# Mutating a nanobody against a DUF4440 protein

The target was a DUF4440 domain-containing protein from Geobacteraceae, and the binder was a nanobody of 117 residues.

Target sequence: MKRAVFCLLILIIAGCGGSEADRQAVTAVAVKRQQALNSKDIALYISLLSGDYQDKGKNLAAKKAELEATFNAFDRLDYRFSDPRVDIKGDRATISGDYVLRVTTKGKDLSLEGKEHILLKKEHGGWKIIGGL

Starting nanobody: QVQLVESGGGLVQPGGSLRLSCAASRSLSTDSILGWYRQAPGKERESVASHLSPAFTSYADSVKGRFTISRDNAKNTVYLQMNSLKPEDTAVYYCTTRSFGRSSTSWGQGTQVTVSS

Predicted starting complex, target first:
């Protein structure tokens, strides 16, 4: 009962501190994206993208095709995105930071470092990636 | 051992554009990291762009949104499209590849880009 009441009070007060709940939700998108990459889970990955995804002339279907090609090219992916920086303004957010990717084929690996700057929008069903991929 | 030859550098005014090309002497593999590096006078060489796949393409913060790496496998060529050039982009630009099972990066000779009025 105390935890249920405390949760309701936090939700009611969240109008004043909604950035904490939003920060947690946006961070969860980054965590799930990392999980999807490491498990080669196309369905999980695509579920994180807006149906209206559009960036640099590529829509959701194009991003799916790119990811499928990448997953088919390598036996294993090990993606690590550490210490993401989250910035939230209203119904828009960015996730920024550095990643390390190791890909493996036939027992050989190749590593690269990269940078993420992922754009998100809060939609009816939660925070979705709208660009930056 | 792949040979890489850059071209397309030159003198350009601030705000201008250049397209760098990097011709490879043999087929570029989809399992190779393709890159562009630059080195300005008195500075350390820095990564500008890297590409493993369309899903894993990255840019230095200083060039993001202005530079685009691409590849044409049929022509064995890597490109760097450079838009909205600034004096700070003045450097020698190097094309690179790194392949599975090799510990060393292959480098081109470099092409000079100078952004000055």
């Amino acid at each position: 009962m105390k935890r249920a009441v405390f949760c309701l009070l936090i939700l009611i007060i969240a109008g004043c501190g909604g950035s904490e709940a939003d920060r947690q939700a946006v961070t969860a998108v980054a965590v799930k994206r990392q999980q999807a990459l490491n498990s080669k889970d196309i369905a999980l990955y695509i579920s994180l993208l807006s149906g209206d995804y559009q960036d640099k002339g590529k829509n959701l279907a194009a991003k799916k095709a790119e990811l499928e090609a990448t997953f088919n090219a390598f036996d294993r992916l090990d993606y690590r995105f550490s210490d993401p920086r989250v910035d939230i303004k209203g119904d828009r957010a960015t996730i920024s930071g550095d990643y390390v990717l190791r890909v493996t084929t036939k027992g050989k690996d190749l590593s690269l470092e990269g940078k993420e700057h992922i754009l998100l929008k809060k939609e009816h069903g939660g925070w979705k990636i709208i660009g930056g991929l | 051992q792949v040979q890489l030859v850059e071209s397309g550098g030159g003198l350009v005014q601030p705000g201008g554009s250049l397209r760098l090309s990097c011709a490879a002497s043999r087929s570029l593999s989809t399992d190779s990291i393709l890159g562009w590096y630059r080195q300005a006078p008195g500075k350390e060489r820095e990564s500008v762009a890297s590409h493993l796949s369309p899903a894993f393409t990255s840019y230095a913060d200083s060039v993001k949104g202005r530079f685009t790496i691409s590849r044409d496998n049929a022509k064995n060529t890597v490109y760097l499209q450079m838009n909205s050039l600034k004096p700070e982009d003045t450097a020698v630009y190097y094309c690179t590849t790194r392949s599975f099972g090799r510990s060393s990066t292959s480098w081109g000779q470099g092409t000079q880009v100078t952004v000055s009025s």

The site spanned helices bearing the target's L37, E66 and T70, a loop bearing F74, and strands bearing Y79, Y99, L101, V103 and K108 through K115. Residues were numbered sequentially along each chain, not by an antibody scheme.

Every structure and binding outcome here came from computation rather than experiment. Each design mutated the best nanobody so far, called the reference, and was compared with it.

## Design 1: S53Q

S53, in the nanobody's CDR2, lay against the target's T70 and hydrogen-bonded to it. With S53Q, the design was predicted to bind more weakly. Glutamine lost T70 and only grazed the target's F74, while the binder's F56 lost the target's L37, Y79 and Y99. The longer side chain probably displaced the loop.

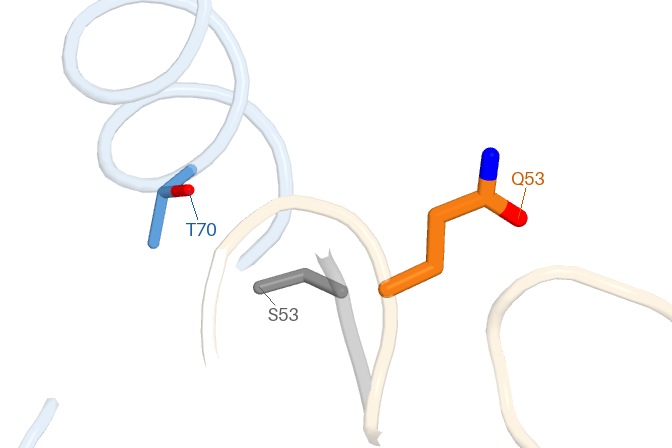
S53Q beside the target's T70, with the old side chain gray, the new one orange and target residues blue. In every panel, a dashed line is a polar contact in that particular model; the text counts only contacts that most of the models share.

## Design 2: F56W

F56W enlarged a CDR2 ring that sat among the target's L37, T70, L77, Y79, Y99 and L101. The modelled interface deteriorated. Tryptophan kept four of those partners but lost T70 and L77, and the binder's S53 lost its hydrogen bond. This largely hydrophobic pocket seemed unable to take a bigger ring without disturbing its neighbors.

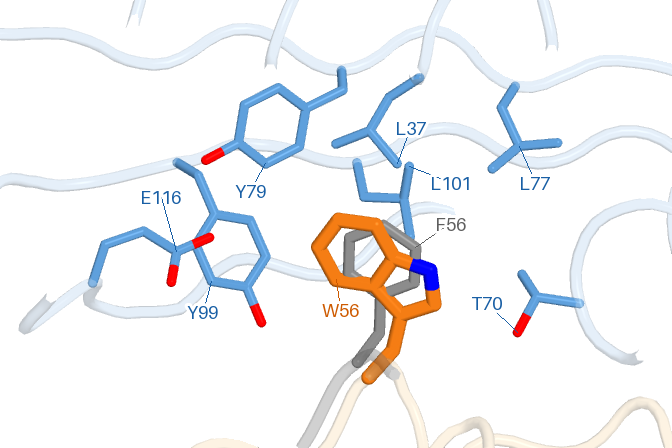
F56W among the target's L37, T70, L77, Y79, Y99 and L101.

## Design 3: S58N

S58N replaced a CDR2 serine that touched the target's G114 and hydrogen-bonded to the backbone of K115. This design was predicted to bind more tightly and became the reference.

Asparagine kept the backbone bond and also reached the target's Y99, packing against it and forming a hydrogen bond. That added polar link probably outweighed the loss of G114 and of the contact between the binder's F56 and the target's L77.

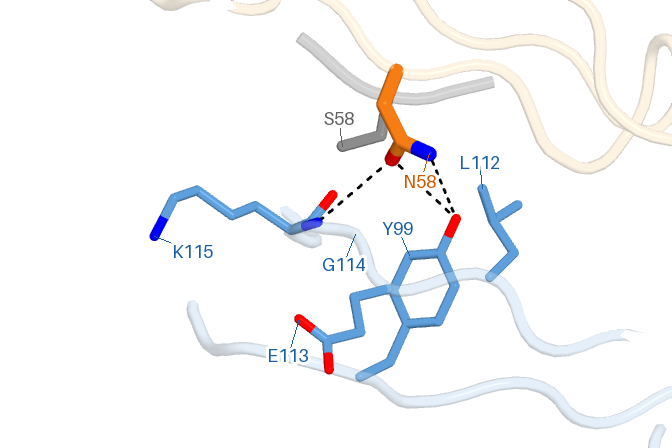
S58N near the target's Y99, G114 and K115.

## Design 4: I33N, S50R and L52D

I33, in CDR1, rested on the target's L110 and L112. In CDR2, S50 just brushed the target's L112, and L52 met F74, V103 and L112. Together, I33N, S50R and L52D were expected to reduce affinity sharply.

No reliable binding pose emerged. Placing polar and charged groups against a hydrophobic patch was a plausible cause, though the three mutations could not be separated.

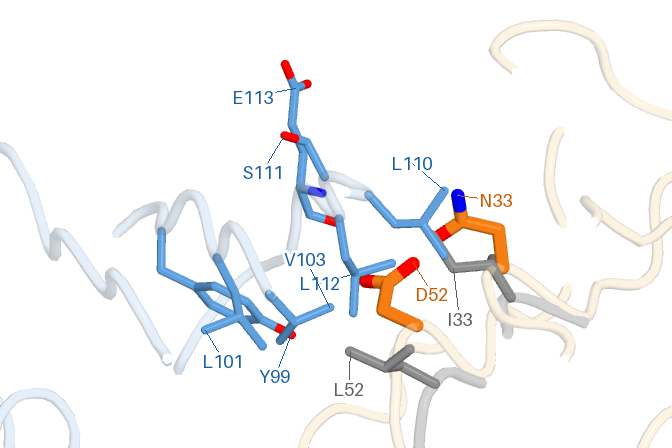
L52D and I33N, laid onto the earlier design's pose, near the target's V103, L110 and L112.

## Design 5: N58D

N58D turned the amide that bonded to the target's Y99 and K115 backbone into a carboxylate. The result was expected to be a weaker binder. Like the original serine, aspartate touched G114 and bonded to K115 but missed Y99. Since aspartate and asparagine are nearly the same size, the amide's neutrality or its ability to donate a hydrogen bond probably mattered.

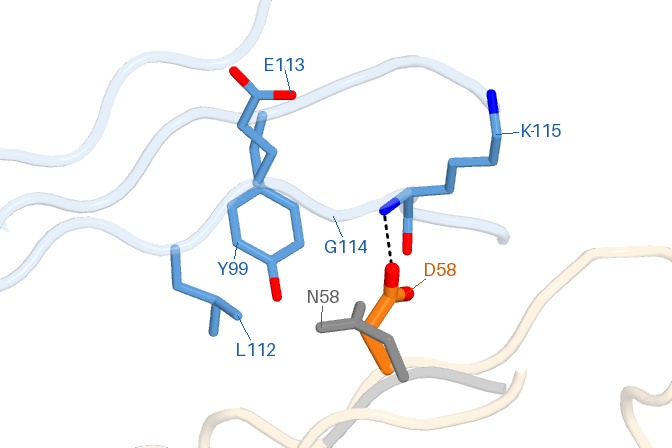
N58D near the target's Y99, G114 and K115.

## Design 6: I33F, S53R and R98G

I33F altered the contact with the target's L110 and L112, and S53R the hydrogen bond to T70. R98G removed a CDR3 side chain that lay on the target's L110, at a residue also bonded to the S111 backbone. The design was predicted to bind far more weakly.

Its placement on the target was too uncertain to read contacts from. Crowding at 33 and 53 or lost support at 98 could each have contributed.

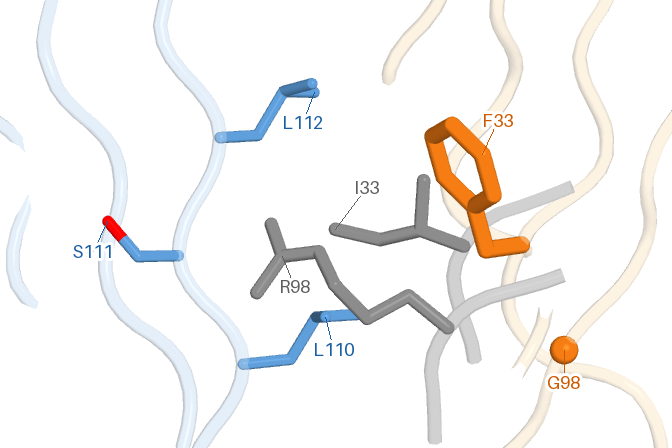
I33F and R98G beside the target's L110, S111 and L112.

## Design 7: F100Y

F100Y added a hydroxyl to a CDR3 ring that touched the target's F74, V103, T104, T105, K108, D109 and L110. The mutation was predicted to be deleterious. Tyrosine retained every partner except T104, so the contacts explained little. The hydroxyl gained no hydrogen bond and may have been costly to shield from water.

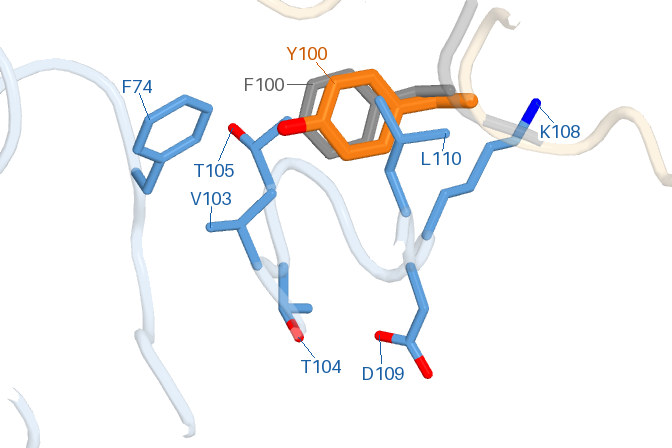
F100Y among the target's F74, V103, T104, T105, K108, D109 and L110.

## Design 8: I33L, L52V and G101N

I33L and L52V reshaped the side chains covering the target's F74, V103, L110 and L112, while G101N changed a CDR3 glycine that skimmed K108 and D109. Predicted binding weakened.

L33 and N101 made only glancing contacts, V52 held only the target's L112, and the binder's R98 lost its bond to the target's S111. Hydrophobic character without the matching shape was apparently insufficient, although no single mutation could be blamed.

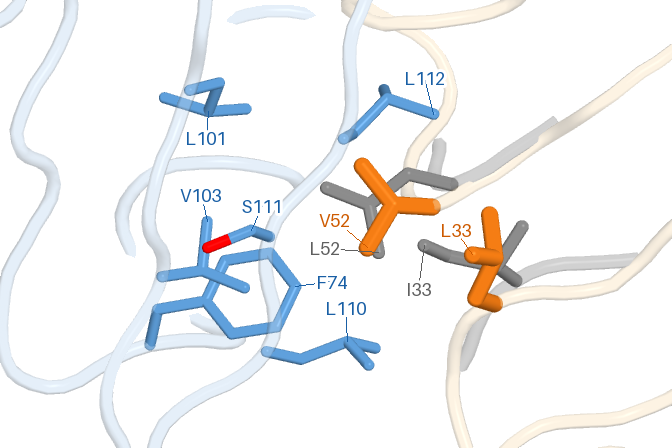
L52V and I33L facing the target's F74, V103, L110 and L112.

## Design 9: F56L

In the reference, F56 contacted the target's L37, T70, Y79, Y99 and L101. F56L was expected to give a much weaker binder. Leucine reached only T70 and L101, and the binder's N58 lost its hydrogen bond to the target's Y99. Taken with F56W, this suggested a pocket that leucine underfilled, tryptophan crowded and phenylalanine matched.

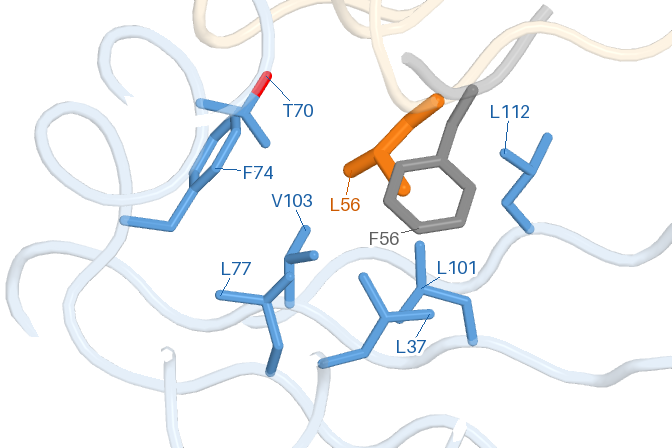
F56L with the target's L37, T70, L77 and L101.

## Design 10: S53T

S53T added a methyl group to the serine that hydrogen-bonded to the target's T70. The modelled interface improved, and this design became the reference.

Threonine preserved the bond and also packed against the target's F74. Unlike glutamine, it kept a hydroxyl close to the backbone, which probably let it add nonpolar contact without moving the loop.

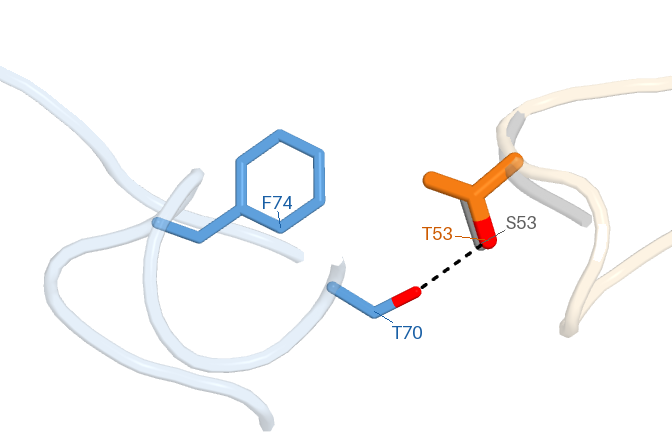
S53T beside the target's T70 and F74.

## Design 11: P54N, A55D and F100I

P54N and A55D changed two CDR2 residues resting on the target's E66, and F100I replaced the ring lying between the target's F74 and L110. The combination was predicted to be neutral, so the reference stayed.

N54 hydrogen-bonded to the target's E66. D55 formed a salt bridge with the target's K63 and hydrogen bonds to T70 and the L67 backbone, but sat near the like charge of E66. Both I100 and the binder's T53 lacked contact with the target's F74. Gains and losses may have cancelled.

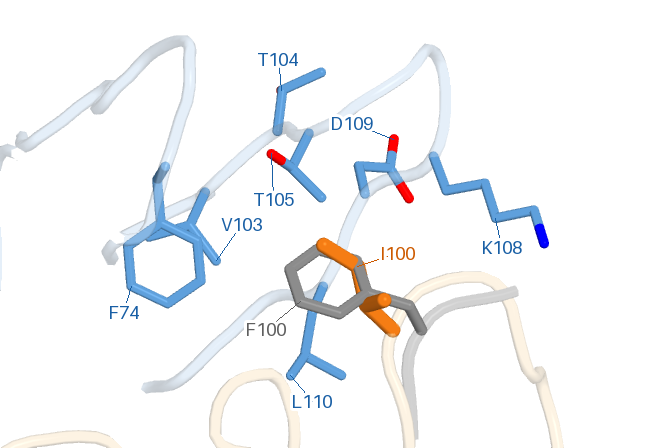
F100I among the target's F74, V103, T105, K108, D109 and L110.

## Design 12: I33V, P54A and G101S

I33V shortened the side chain on the target's L110 and L112, P54A replaced the proline on E66, and G101S changed the glycine near K108 and D109. This set was expected to reduce affinity.

V33 held only L110, A54 still touched E66, and S101 had no consistent partner. Losing L112 was a plausible cost, but the other mutations may have shared responsibility.

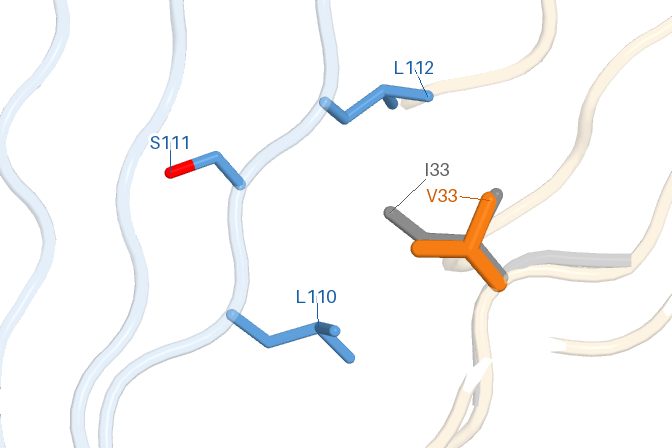
I33V beside the target's L110, S111 and L112.

## Design 13: F100L

F100L exchanged the ring spanning the target's F74, V103 and nearby strand residues for a branched aliphatic group. Predicted binding was essentially unchanged, and the mutation was not kept.

Leucine retained the target's T105, K108, D109 and L110 but lost F74, V103 and T104. The binder's G101 gained a backbone-to-backbone hydrogen bond with the target's D109, perhaps compensating. An aromatic ring thus seemed dispensable here.

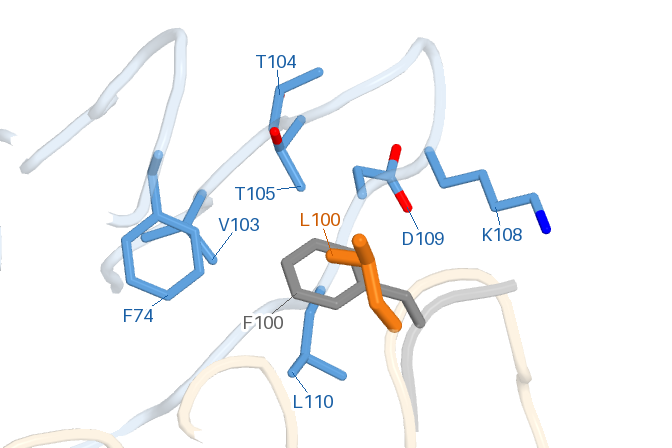
F100L with the target's F74, V103, T105, K108, D109 and L110.

## Design 14: I33E

I33E put a negative charge where isoleucine covered the target's L110 and L112. The design was predicted to bind more weakly. Glutamate made only slight contact with either leucine, and the binder's D31 lost the target's F74. New contacts elsewhere, including the bond from the binder's G101 to the target's D109, apparently could not offset a carboxylate facing a greasy surface.

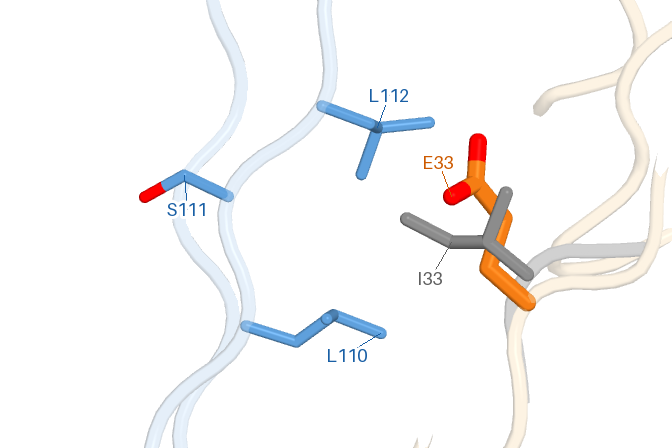
I33E beside the target's L110, S111 and L112.

## Design 15: D31N, P54D and F100I

D31N neutralized a CDR1 residue touching the target's F74, P54D placed an acid against E66, and F100I again replaced the CDR3 ring between F74 and L110. The design was expected to be a stronger binder, and all three mutations were carried forward.

N31 stayed on the target's F74, I100 contacted F74, K108, D109 and L110, and the binder's G101 bonded to the D109 backbone. D54 packed against the target's E66 despite their like charges. The contacts did not clearly explain the gain: the G101 bond had also appeared in designs that did not improve, and none of these mutations was tested alone.

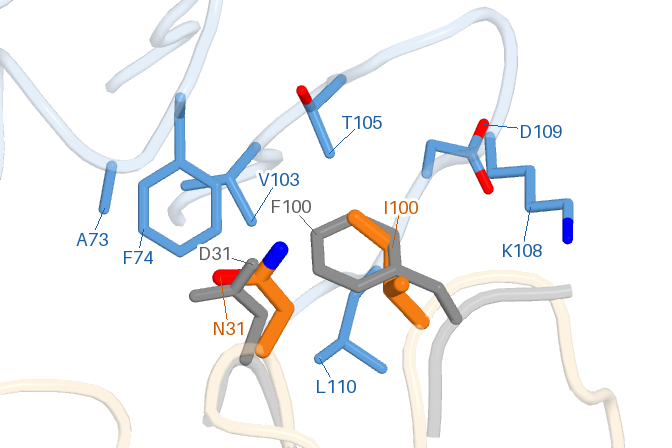
F100I and D31N around the target's F74, K108, D109 and L110.

## Design 16: I33S

I33S placed a small polar residue where isoleucine met the target's L110 and L112. The mutation was predicted to be deleterious. Serine lost L112 and scarcely reached L110, though the binder's I100 gained the target's V103. As with glutamate, the likely cost was the loss of hydrophobic cover over the two leucines.

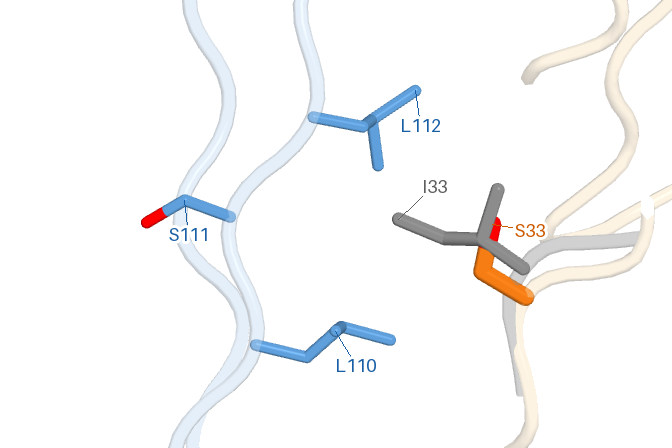
I33S beside the target's L110, S111 and L112.

## Design 17: N31Y

N31Y introduced a ring at the CDR1 position touching the target's F74. It was expected to leave affinity about the same, and the reference was retained. Tyrosine packed against the target's A73, F74 and T105 and hydrogen-bonded to the A73 backbone, but the binder's I100 lost F74. One set of contacts may simply have replaced another.

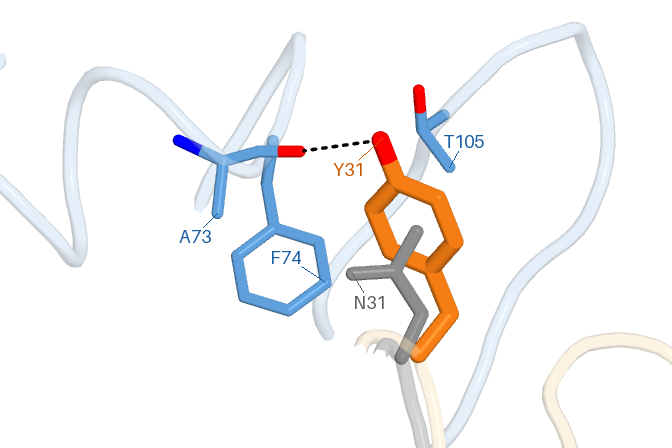
N31Y near the target's A73, F74 and T105.

## The final nanobody

Design 15 was the best overall, carrying D31N, S53T, P54D, S58N and F100I. It had a confidently modelled interface and was predicted to bind far more tightly than the starting nanobody.

Final sequence: QVQLVESGGGLVQPGGSLRLSCAASRSLSTNSILGWYRQAPGKERESVASHLTDAFTNYADSVKGRFTISRDNAKNTVYLQMNSLKPEDTAVYYCTTRSIGRSSTSWGQGTQVTVSS

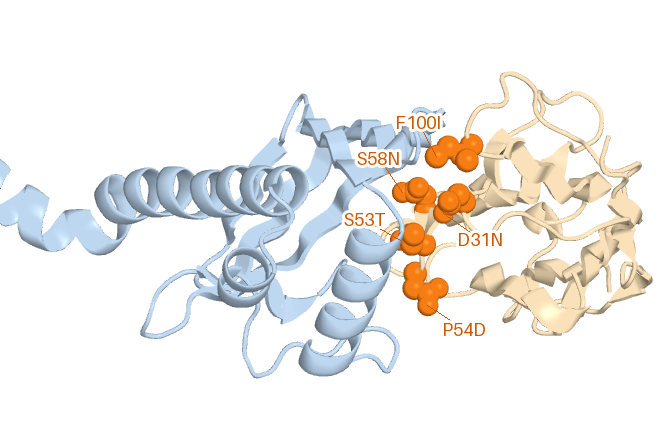
The final complex, with the target pale blue, the binder pale orange and side chains that differ from the start as orange spheres.

## What this target wanted from a binder

The predictions favored a hydrophobic core of closely matched shapes. Phenylalanine at binder position 56 suited the pocket lined by the target's L37, Y79, Y99 and L101, where tryptophan and especially leucine fared worse. Isoleucine at 33 covered the target's L110 and L112, and every design that replaced it lost ground. The binder's L52, on the target's F74 and V103, and R98, on L110 and the S111 backbone, also looked worth keeping, though they were changed only in combinations.

Around that core, the models preferred compact, neutral hydrogen-bonding groups: threonine at 53 for the target's T70 and F74, and asparagine at 58 for Y99. Position 100 accepted phenylalanine, leucine or, alongside other mutations, isoleucine. Positions 31 and 54 appeared more permissive.

The predictions argued against polar or charged residues at 33, long side chains at 53, an acid at 58 and tyrosine at 100. Extra contacts alone did not ensure tighter predicted binding, and the clearest gains came from small mutations that kept an existing hydrogen bond while reaching a new partner.